Side-chain replacements in a nanobody against a Gp37 family protein

A phenylalanine set in a serine-rich loop is the most distinctive residue of the site considered here on the target, a Gp37 family protein from Zhongshania sp. The site also takes in neighbouring strands and a helical stretch. All structures and binding changes described are computational predictions, not observations.

Target sequence, possibly a single domain: MADFFVVRDGIKAQIEAEVPEVRRVYFAEDLDGVKEASQTTPAVHLLYQGYSPAQAERARVDITLDQVWAVVLVLRQAQGDYGGGEILDKLVQALHGFQPNGAVMKLELTSSSFSPSYRPRVAYYPLAFSTRVINRKGA

Starting nanobody: EVQLVESGGGLVQPGGSLRLSCAASGGTIRYSTMGWFRQAPGKEREFVAAILVFYDITAYADSVKGRFTISADNSKNTAYLQMNSLKPEDTAVYYCAKIISRNYADWGQGTLVTVSS

Backbone model:
Amino acid sequence: MADFFVVRDGIKAQIEAEVPEVRRVYFAEDLDGVKEASQTTPAVHLLYQGYSPAQAERARVDITLDQVWAVVLVLRQAQGDYGGGEILDKLVQALHGFQPNGAVMKLELTSSSFSPSYRPRVAYYPLAFSTRVINRKGA
Amino acid sequence: EVQLVESGGGLVQPGGSLRLSCAASGGTIRYSTMGWFRQAPGKEREFVAAILVFYDITAYADSVKGRFTISADNSKNTAYLQMNSLKPEDTAVYYCAKIISRNYADWGQGTLVTVSS
């Protein structure tokens, strides 16, 4: 049957293909037991944030869902001044406008007022993308 | 769905402090974005603060920056808003939210904060 997270593997594959500097993409279940200081870097944490019903499913029997996915870039603190910015730019270029299998619209970078989080050994740079998935009846 | 219950509101003098709590049940907040919003009488609900809980990454409205601090405790499944240096303009009903998208969130019932002499 249709996988509610069907787009997750497509987003991961696109990052791996287009941003080879990212050495690992972690899902939520991969993060249990991961130690902050020893995790692989550069990395992306790809995390489902939730959904909202799309507006006005008036005459249709399909359920349309807007999903939000957090793409958190993780870098070692010893990266150069512009190395993190370059990888962030590549992530945006790779994902904004990309349509993963199972989505009915292209990924769109959402606005974010979050600042980076700097820890003793790593820094986290949050991005978020939205897309749309249809849950088709009878599929 | 996640149920959110706010507490900690009340009457306080200008310059005072309050700490709001938002206890979540029916789901974890660990990988969620949690937020605080407020609504004064006759005004639209406005953003106050948000946190990406796992990462401790925060954002604030300009009007509260430096005075308010959002935090979360995963072991208690609870988000907090520490409000210091309160002003009469901070008087509002404060709502906790689990932010799902720009246009959709799970909301608490609200807690009233009144700042007056």
């Amino acid at each position: 049957m249709a996988d509610f997270f069907v787009v997750r593997d497509g987003i991961k594959a696109q990052i791996e293909a287009e941003v080879p500097e990212v050495r690992r993409v972690y899902f939520a279940e991969d993060l249990d037991g991961v130690k902050e200081a020893s995790q692989t870097t550069p990395a992306v944490h790809l995390l489902y944030q939730g959904y909202s019903p799309a507006q006005a499913e008036r005459a249709r029997v399909d359920i349309t869902l807007d999903q939000v996915w957090a793409v958190v870039l993780v870098l070692r603190q010893a990266q150069g001044d512009y190395g993190g910015g370059e990888i962030l730019d590549k992530l945006v270029q790779a994902l904004h406008g990309f349509q993963p299998n199972g989505a009915v619209m292209k990924l769109e970078l959402t606005s974010s007022s979050f600042s980076p989080s700097y820890r003793p050994r790593v820094a986290y740079y949050p991005l978020a993308f939205s897309t749309r998935v249809i849950n088709r009846k009878g599929a | 769905e996640v149920q959110l219950v706010e507490s900690g509101g009340g009457l306080v003098q200008p310059g005072g402090s309050l700490r709001l709590s938002c206890a979540a049940s029916g789901g974890t907040i660990r990988y969620s974005t949690m937020g605080w919003f407020r609504q004064a009488p006759g005004k639209e609900r406005e953003f106050v603060a948000a946190i990406l809980v796992f990462y401790d990454i925060t954002a604030y409205a300009d009007s509260v920056k430096g005075r308010f601090t959002i935090s979360a405790d995963n072991s208690k499944n609870t988000a907090y808003l520490q409000m210091n240096s309160l002003k009469p303009e901070d008087t509002a009903v404060y709502y906790c939210a689990k932010i799902i998208s720009r246009n959709y969130a799970d909301w608490g019932q609200g807690t009233l904060v009144t700042v007056s002499s």

Numbering is sequential along each chain and follows no antibody scheme. Replacements are always in the binder, and each trial is made on the running best.

The first trial combines S32Y in CDR1 with R102D in CDR3. The starting design has no reliable pose, so neither old residue has a known partner. Predicted binding under S32Y/R102D is greatly improved. Y32 lies against target Q49, and D102 hydrogen-bonds to target S111. Either could help settle the binder, and this variant becomes the running best.

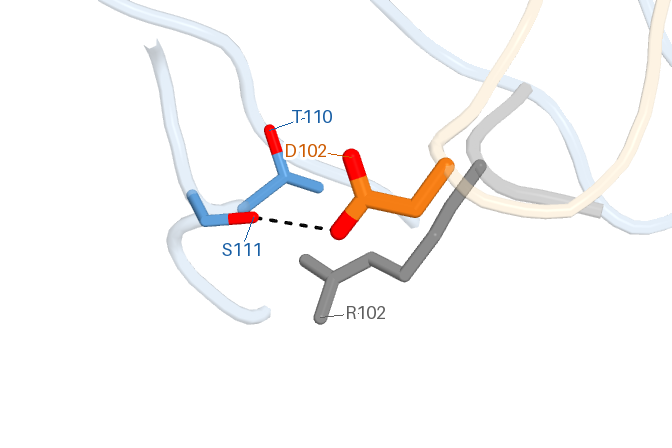
R102D near target T110 and S111, with the old side chain gray, the new one orange and target residues blue. Throughout, dashed lines are the polar contacts of just the one model drawn; a bond that most other predictions lack is treated as absent in the text.

Y55F alters a CDR2 tyrosine that hydrogen-bonds to target H45 and nestles among H45, L47, V72 and Y124. The binder is predicted to outperform the running best. F55 gives up that bond but keeps the packing and a backbone bond to target R119, while binder T33 gains hydrogen bonds to target Q49 and binder D56 a backbone bond to R119. This largely nonpolar pocket probably prefers a ring without a hydroxyl. Y55F is carried forward.

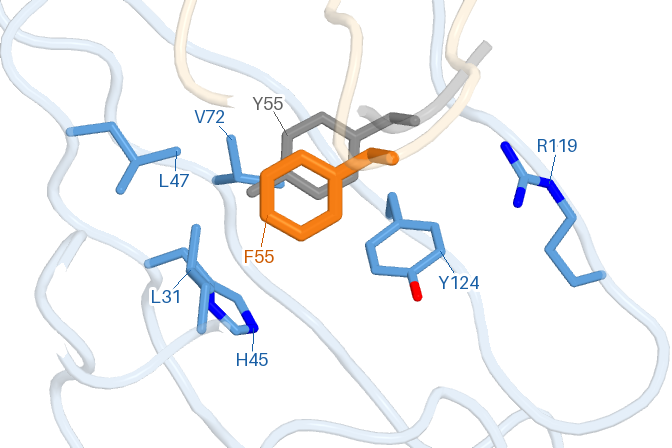
Y55F among target L31, H45, L47, V72, R119 and Y124.

A59Y/I100N changes a CDR2 alanine resting on target S113 and F114 and a CDR3 isoleucine covering target G50, Y51 and V68. Predicted affinity is severely compromised. No reliable pose remains. Tyrosine may crowd the loop, or asparagine may suit the nonpolar patch poorly; the trial cannot separate the two.

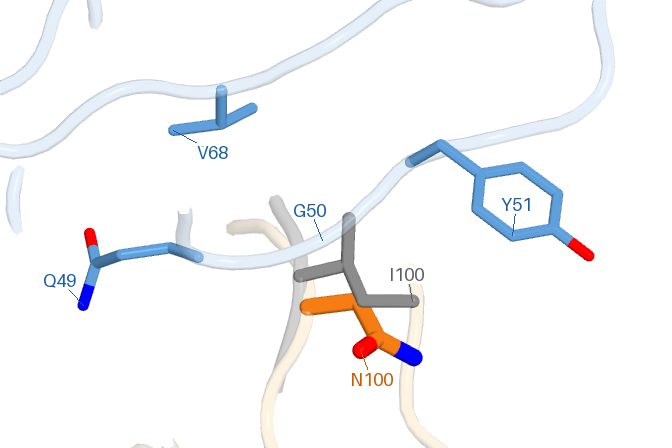
I100N with target Q49, G50, Y51 and V68.

In Y32S/Y104W, the original rings contact target Y48 and Q49 from CDR1 and target S52 and P53 from CDR3, respectively. This variant is expected to bind more weakly than the running best. W104 keeps its partners, whereas S32 only grazes Q49. Lost packing at position 32 is the likelier cause, although the tryptophan may contribute.

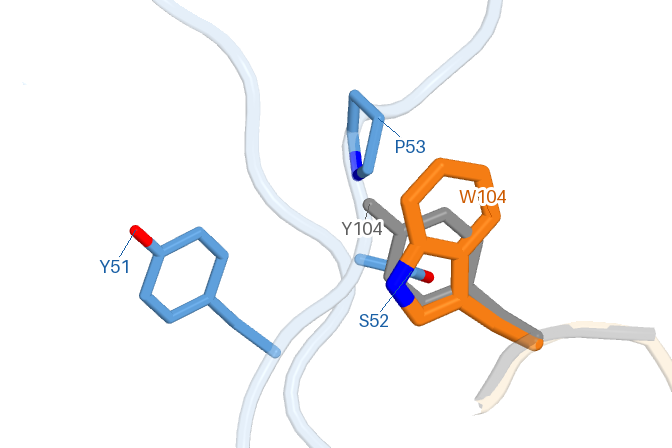
Y104W beside target Y51, S52 and P53.

D102L replaces the aspartate that hydrogen-bonds to target S111. It does not appreciably alter predicted binding. Leucine leans on the serine instead, suggesting that the bond is dispensable.

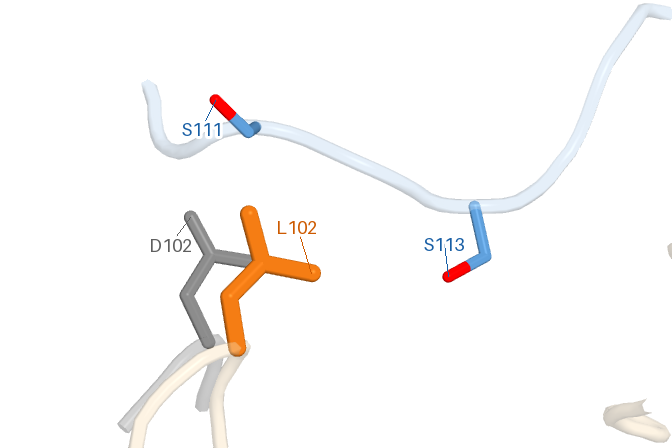
D102L near target S111 and S113.

I57V shortens a CDR2 side chain that touches target F114, S117, Y124 and P126. Modelled binding is impaired. Valine no longer reaches P126, so the extra carbon of isoleucine probably helps fill this space.

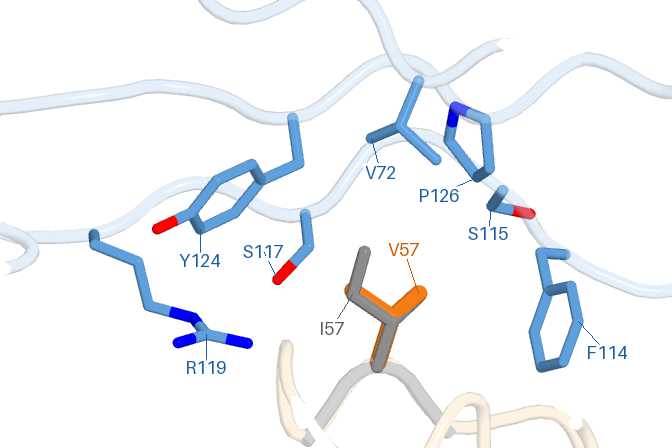
I57V with target F114, S117, Y124, P126 and their neighbours.

D102R restores the starting arginine in place of the aspartate bonded to target S111. The binder is computed to perform like the running best. Arginine scarcely meets S111. Because the charge reversal matters so little here, S32Y probably supplied most of the first trial's gain.

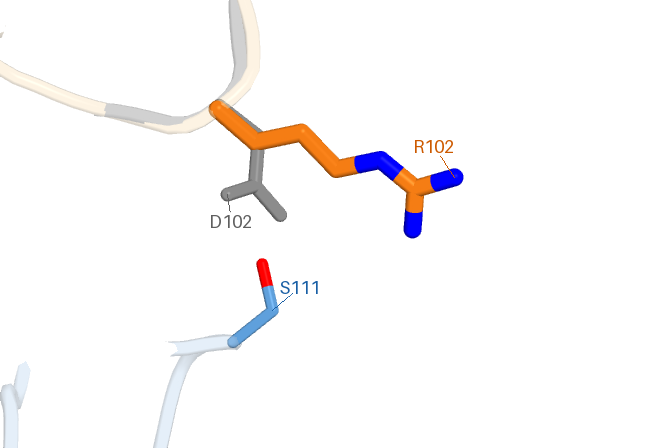
D102R beside target S111.

F55G/Y104W removes the ring lodged among target H45, L47, V72 and Y124 and enlarges the one against target S52 and P53. Predicted affinity falls sharply. W104 again keeps its partners. G55 makes only a backbone bond to target S117, binder D56 loses its bond to target R119, and binder F54 takes up contact with H45, L47 and V72. Losing the F55 ring is the likely cause, with its neighbour an inadequate substitute, though neither replacement is tested alone.

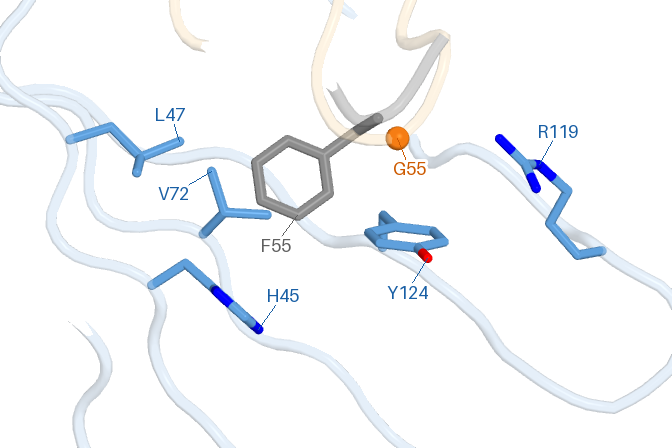
F55G with target H45, L47, V72, R119 and Y124.

D102T puts a small hydroxyl-bearing residue where aspartate bonds to target S111. The variant is much like the running best in predicted binding. Threonine only brushes the serine, again implying that the bond adds little.

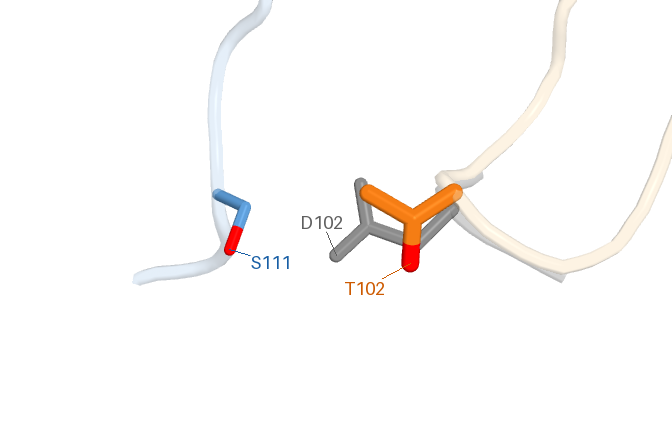
D102T beside target S111.

Y32F takes the hydroxyl from the ring lying against target Y48 and Q49. It leaves computed binding essentially unchanged. F32 retains Q49 but not Y48, so the ring against Q49 appears to be the useful part.

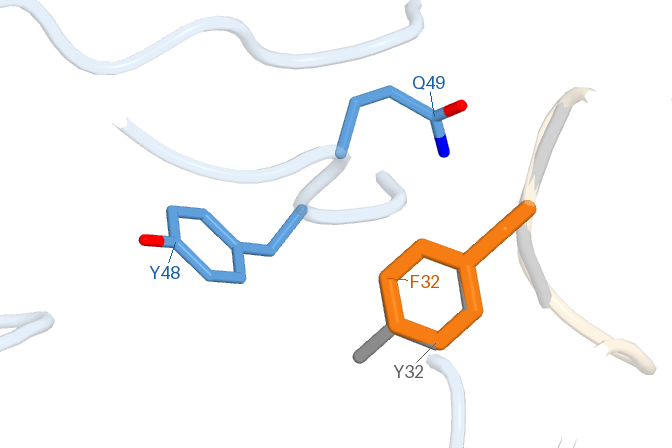
Y32F with target Y48 and Q49.

I57V/T58I pairs the isoleucine contacting target F114, S117, Y124 and P126 with a threonine that just reaches F114. Predicted binding is greatly impaired. V57 keeps only F114 and P126, and I58 skims target F114 and S115. Binder L52 loses F114, binder D56 trades its backbone bond to target R119 for one to S117, and new bonds join binder F55 to S117 and binder R30 to the target L31 backbone. The loss exceeds that of I57V alone, so T58I probably adds to it by reseating CDR2.

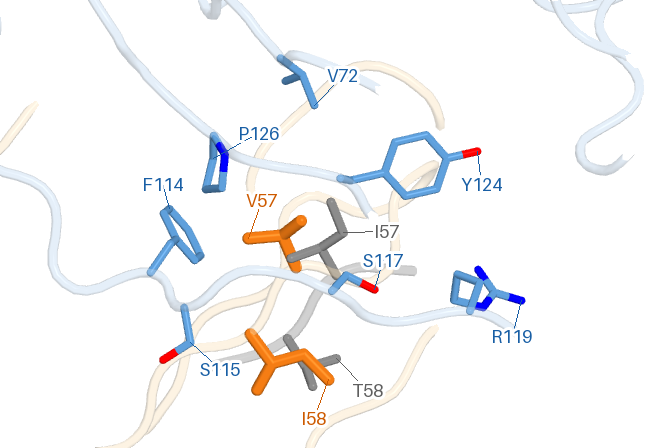
I57V/T58I near target F114, S115, S117, Y124 and P126.

D102N substitutes an amide for the carboxylate bonded to target S111. In the model, the binder performs about as well as the running best. Asparagine keeps the hydrogen bond, and the charge seems unnecessary.

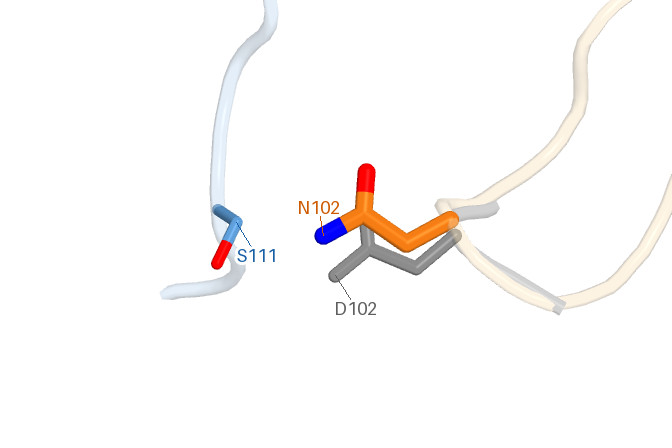
D102N beside target S111.

A50F/F55Y enlarges a CDR2 alanine touching target F114 and returns the hydroxyl to the ring among target H45, L47, V72 and Y124. Expected affinity is heavily compromised. The binder adopts a different pose, with F50 against target A56 and Y55 hydrogen-bonded to H45. Tyrosine 55 was already the poorer option, but the new pose suggests that a ring at position 50 also fails to fit against F114.

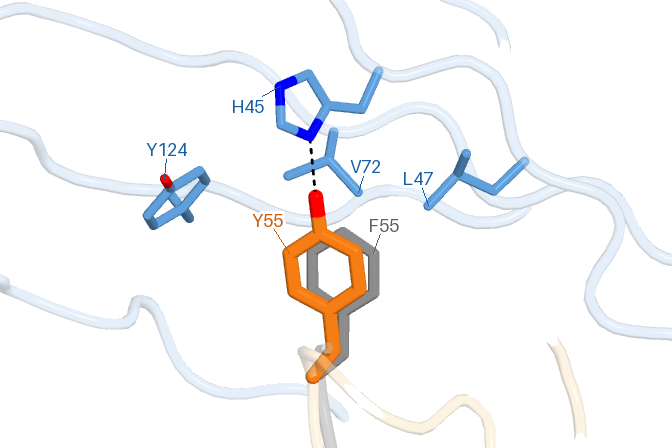
F55Y with target H45, L47, V72 and Y124, the old binder laid onto the new pose.

I100S puts a small polar residue in place of the isoleucine over target G50, Y51 and V68. The variant is predicted to be a far weaker binder than the running best. The pose shifts, and S100 makes only glancing contact with target Y48. Binder R30 loses its salt bridge to target D32, and binder Y31 leaves target A28 and Q49 for D32. This single replacement implicates I100 as a hydrophobic anchor, consistent with the earlier result for A59Y/I100N.

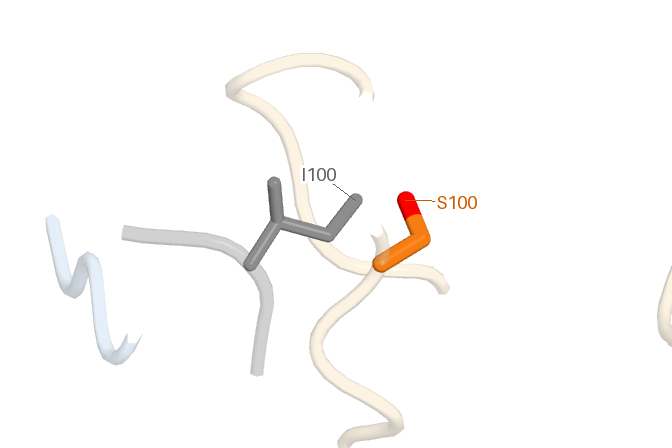
I100S, with the old binder laid onto the new pose and no target residue close enough to be drawn.

V53T/F55Y changes a CDR2 valine with no stable target contact and the ring in the target pocket of H45, L47, V72 and Y124. It greatly reduces predicted binding. T53 has no stable partner either, and Y55 regains its bond to H45. Binder T33 loses its backbone bond to target Q49, binder I57 loses Y124, and binder Y31 gains a bond to target D32. The drop is larger than the earlier gain from Y55F, so V53 may support the loop's shape, though its contacts offer no explanation.

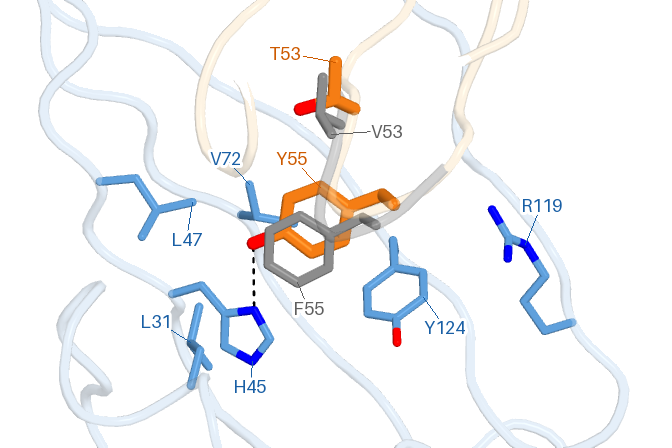
F55Y/V53T with target L31, H45, L47, V72, R119 and Y124.

I51L rearranges a CDR2 side chain at the fringe of target F114. Computed binding is preserved. Leucine touches F114 just as lightly, as befits a similar residue in a marginal position.

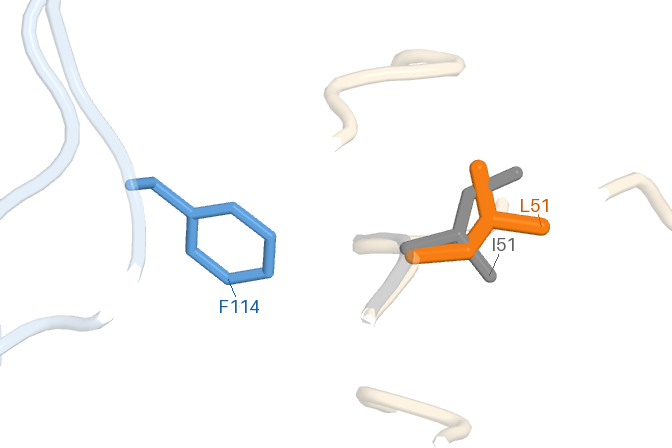
I51L near target F114.

Y31F/A50V alters the CDR1 tyrosine against target A28 and L31, whose backbone bonds to target Q49, and the alanine against target F114. The binder is expected to underperform the running best. Both new residues keep these contacts, which therefore do not explain the loss. Crowding at position 50 would agree with the A50F/F55Y result, but the missing hydroxyl could also matter.

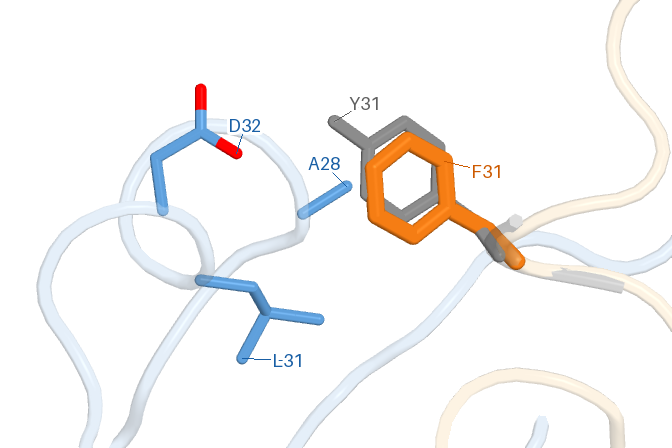
Y31F with target A28, L31 and D32.

D102E lengthens the acid that bonds to target S111. Predicted affinity is essentially unaltered. Glutamate makes only faint contact with the serine, in keeping with the tolerance of this position.

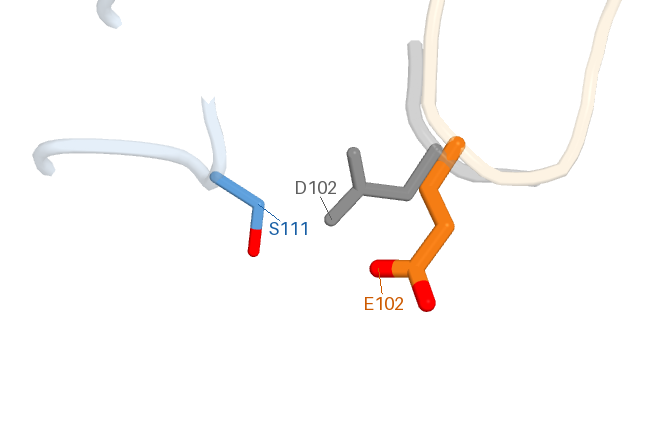
D102E beside target S111.

The best design overall carries S32Y/Y55F/R102D, has a confidently modelled interface and is predicted to bind far better than the start.

Final nanobody: EVQLVESGGGLVQPGGSLRLSCAASGGTIRYYTMGWFRQAPGKEREFVAAILVFFDITAYADSVKGRFTISADNSKNTAYLQMNSLKPEDTAVYYCAKIISDNYADWGQGTLVTVSS

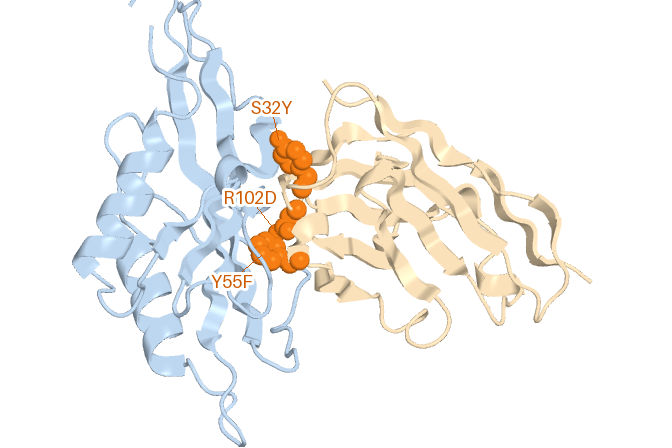
The final complex, with the target pale blue, the binder pale orange and side chains differing from the start as orange spheres.

For this target, the predictions favor an interface carried by nonpolar packing: phenylalanine at binder position 55 among target H45, L47, V72 and Y124; isoleucine at 57 between target F114, Y124 and P126; and isoleucine at 100 over target G50, Y51 and V68. An aromatic ring at binder 32, tyrosine or phenylalanine, appears to suit target Q49. The modelled pose also includes a salt bridge from binder R30 to target D32 and bonds from binder T33 to Q49, neither tested directly. Binder position 102 accepts charged, polar and nonpolar residues alike, and 51 accepts leucine.

The predictions argue against a hydroxyl at binder 55, a shorter side chain at 57 and a small polar one at 100. Evidence from paired replacements, which is less certain, favors keeping the alanines at binder 50 and 59 against target F114, avoiding serine at 32 and glycine at 55, and leaving binder V53 and T58 unchanged.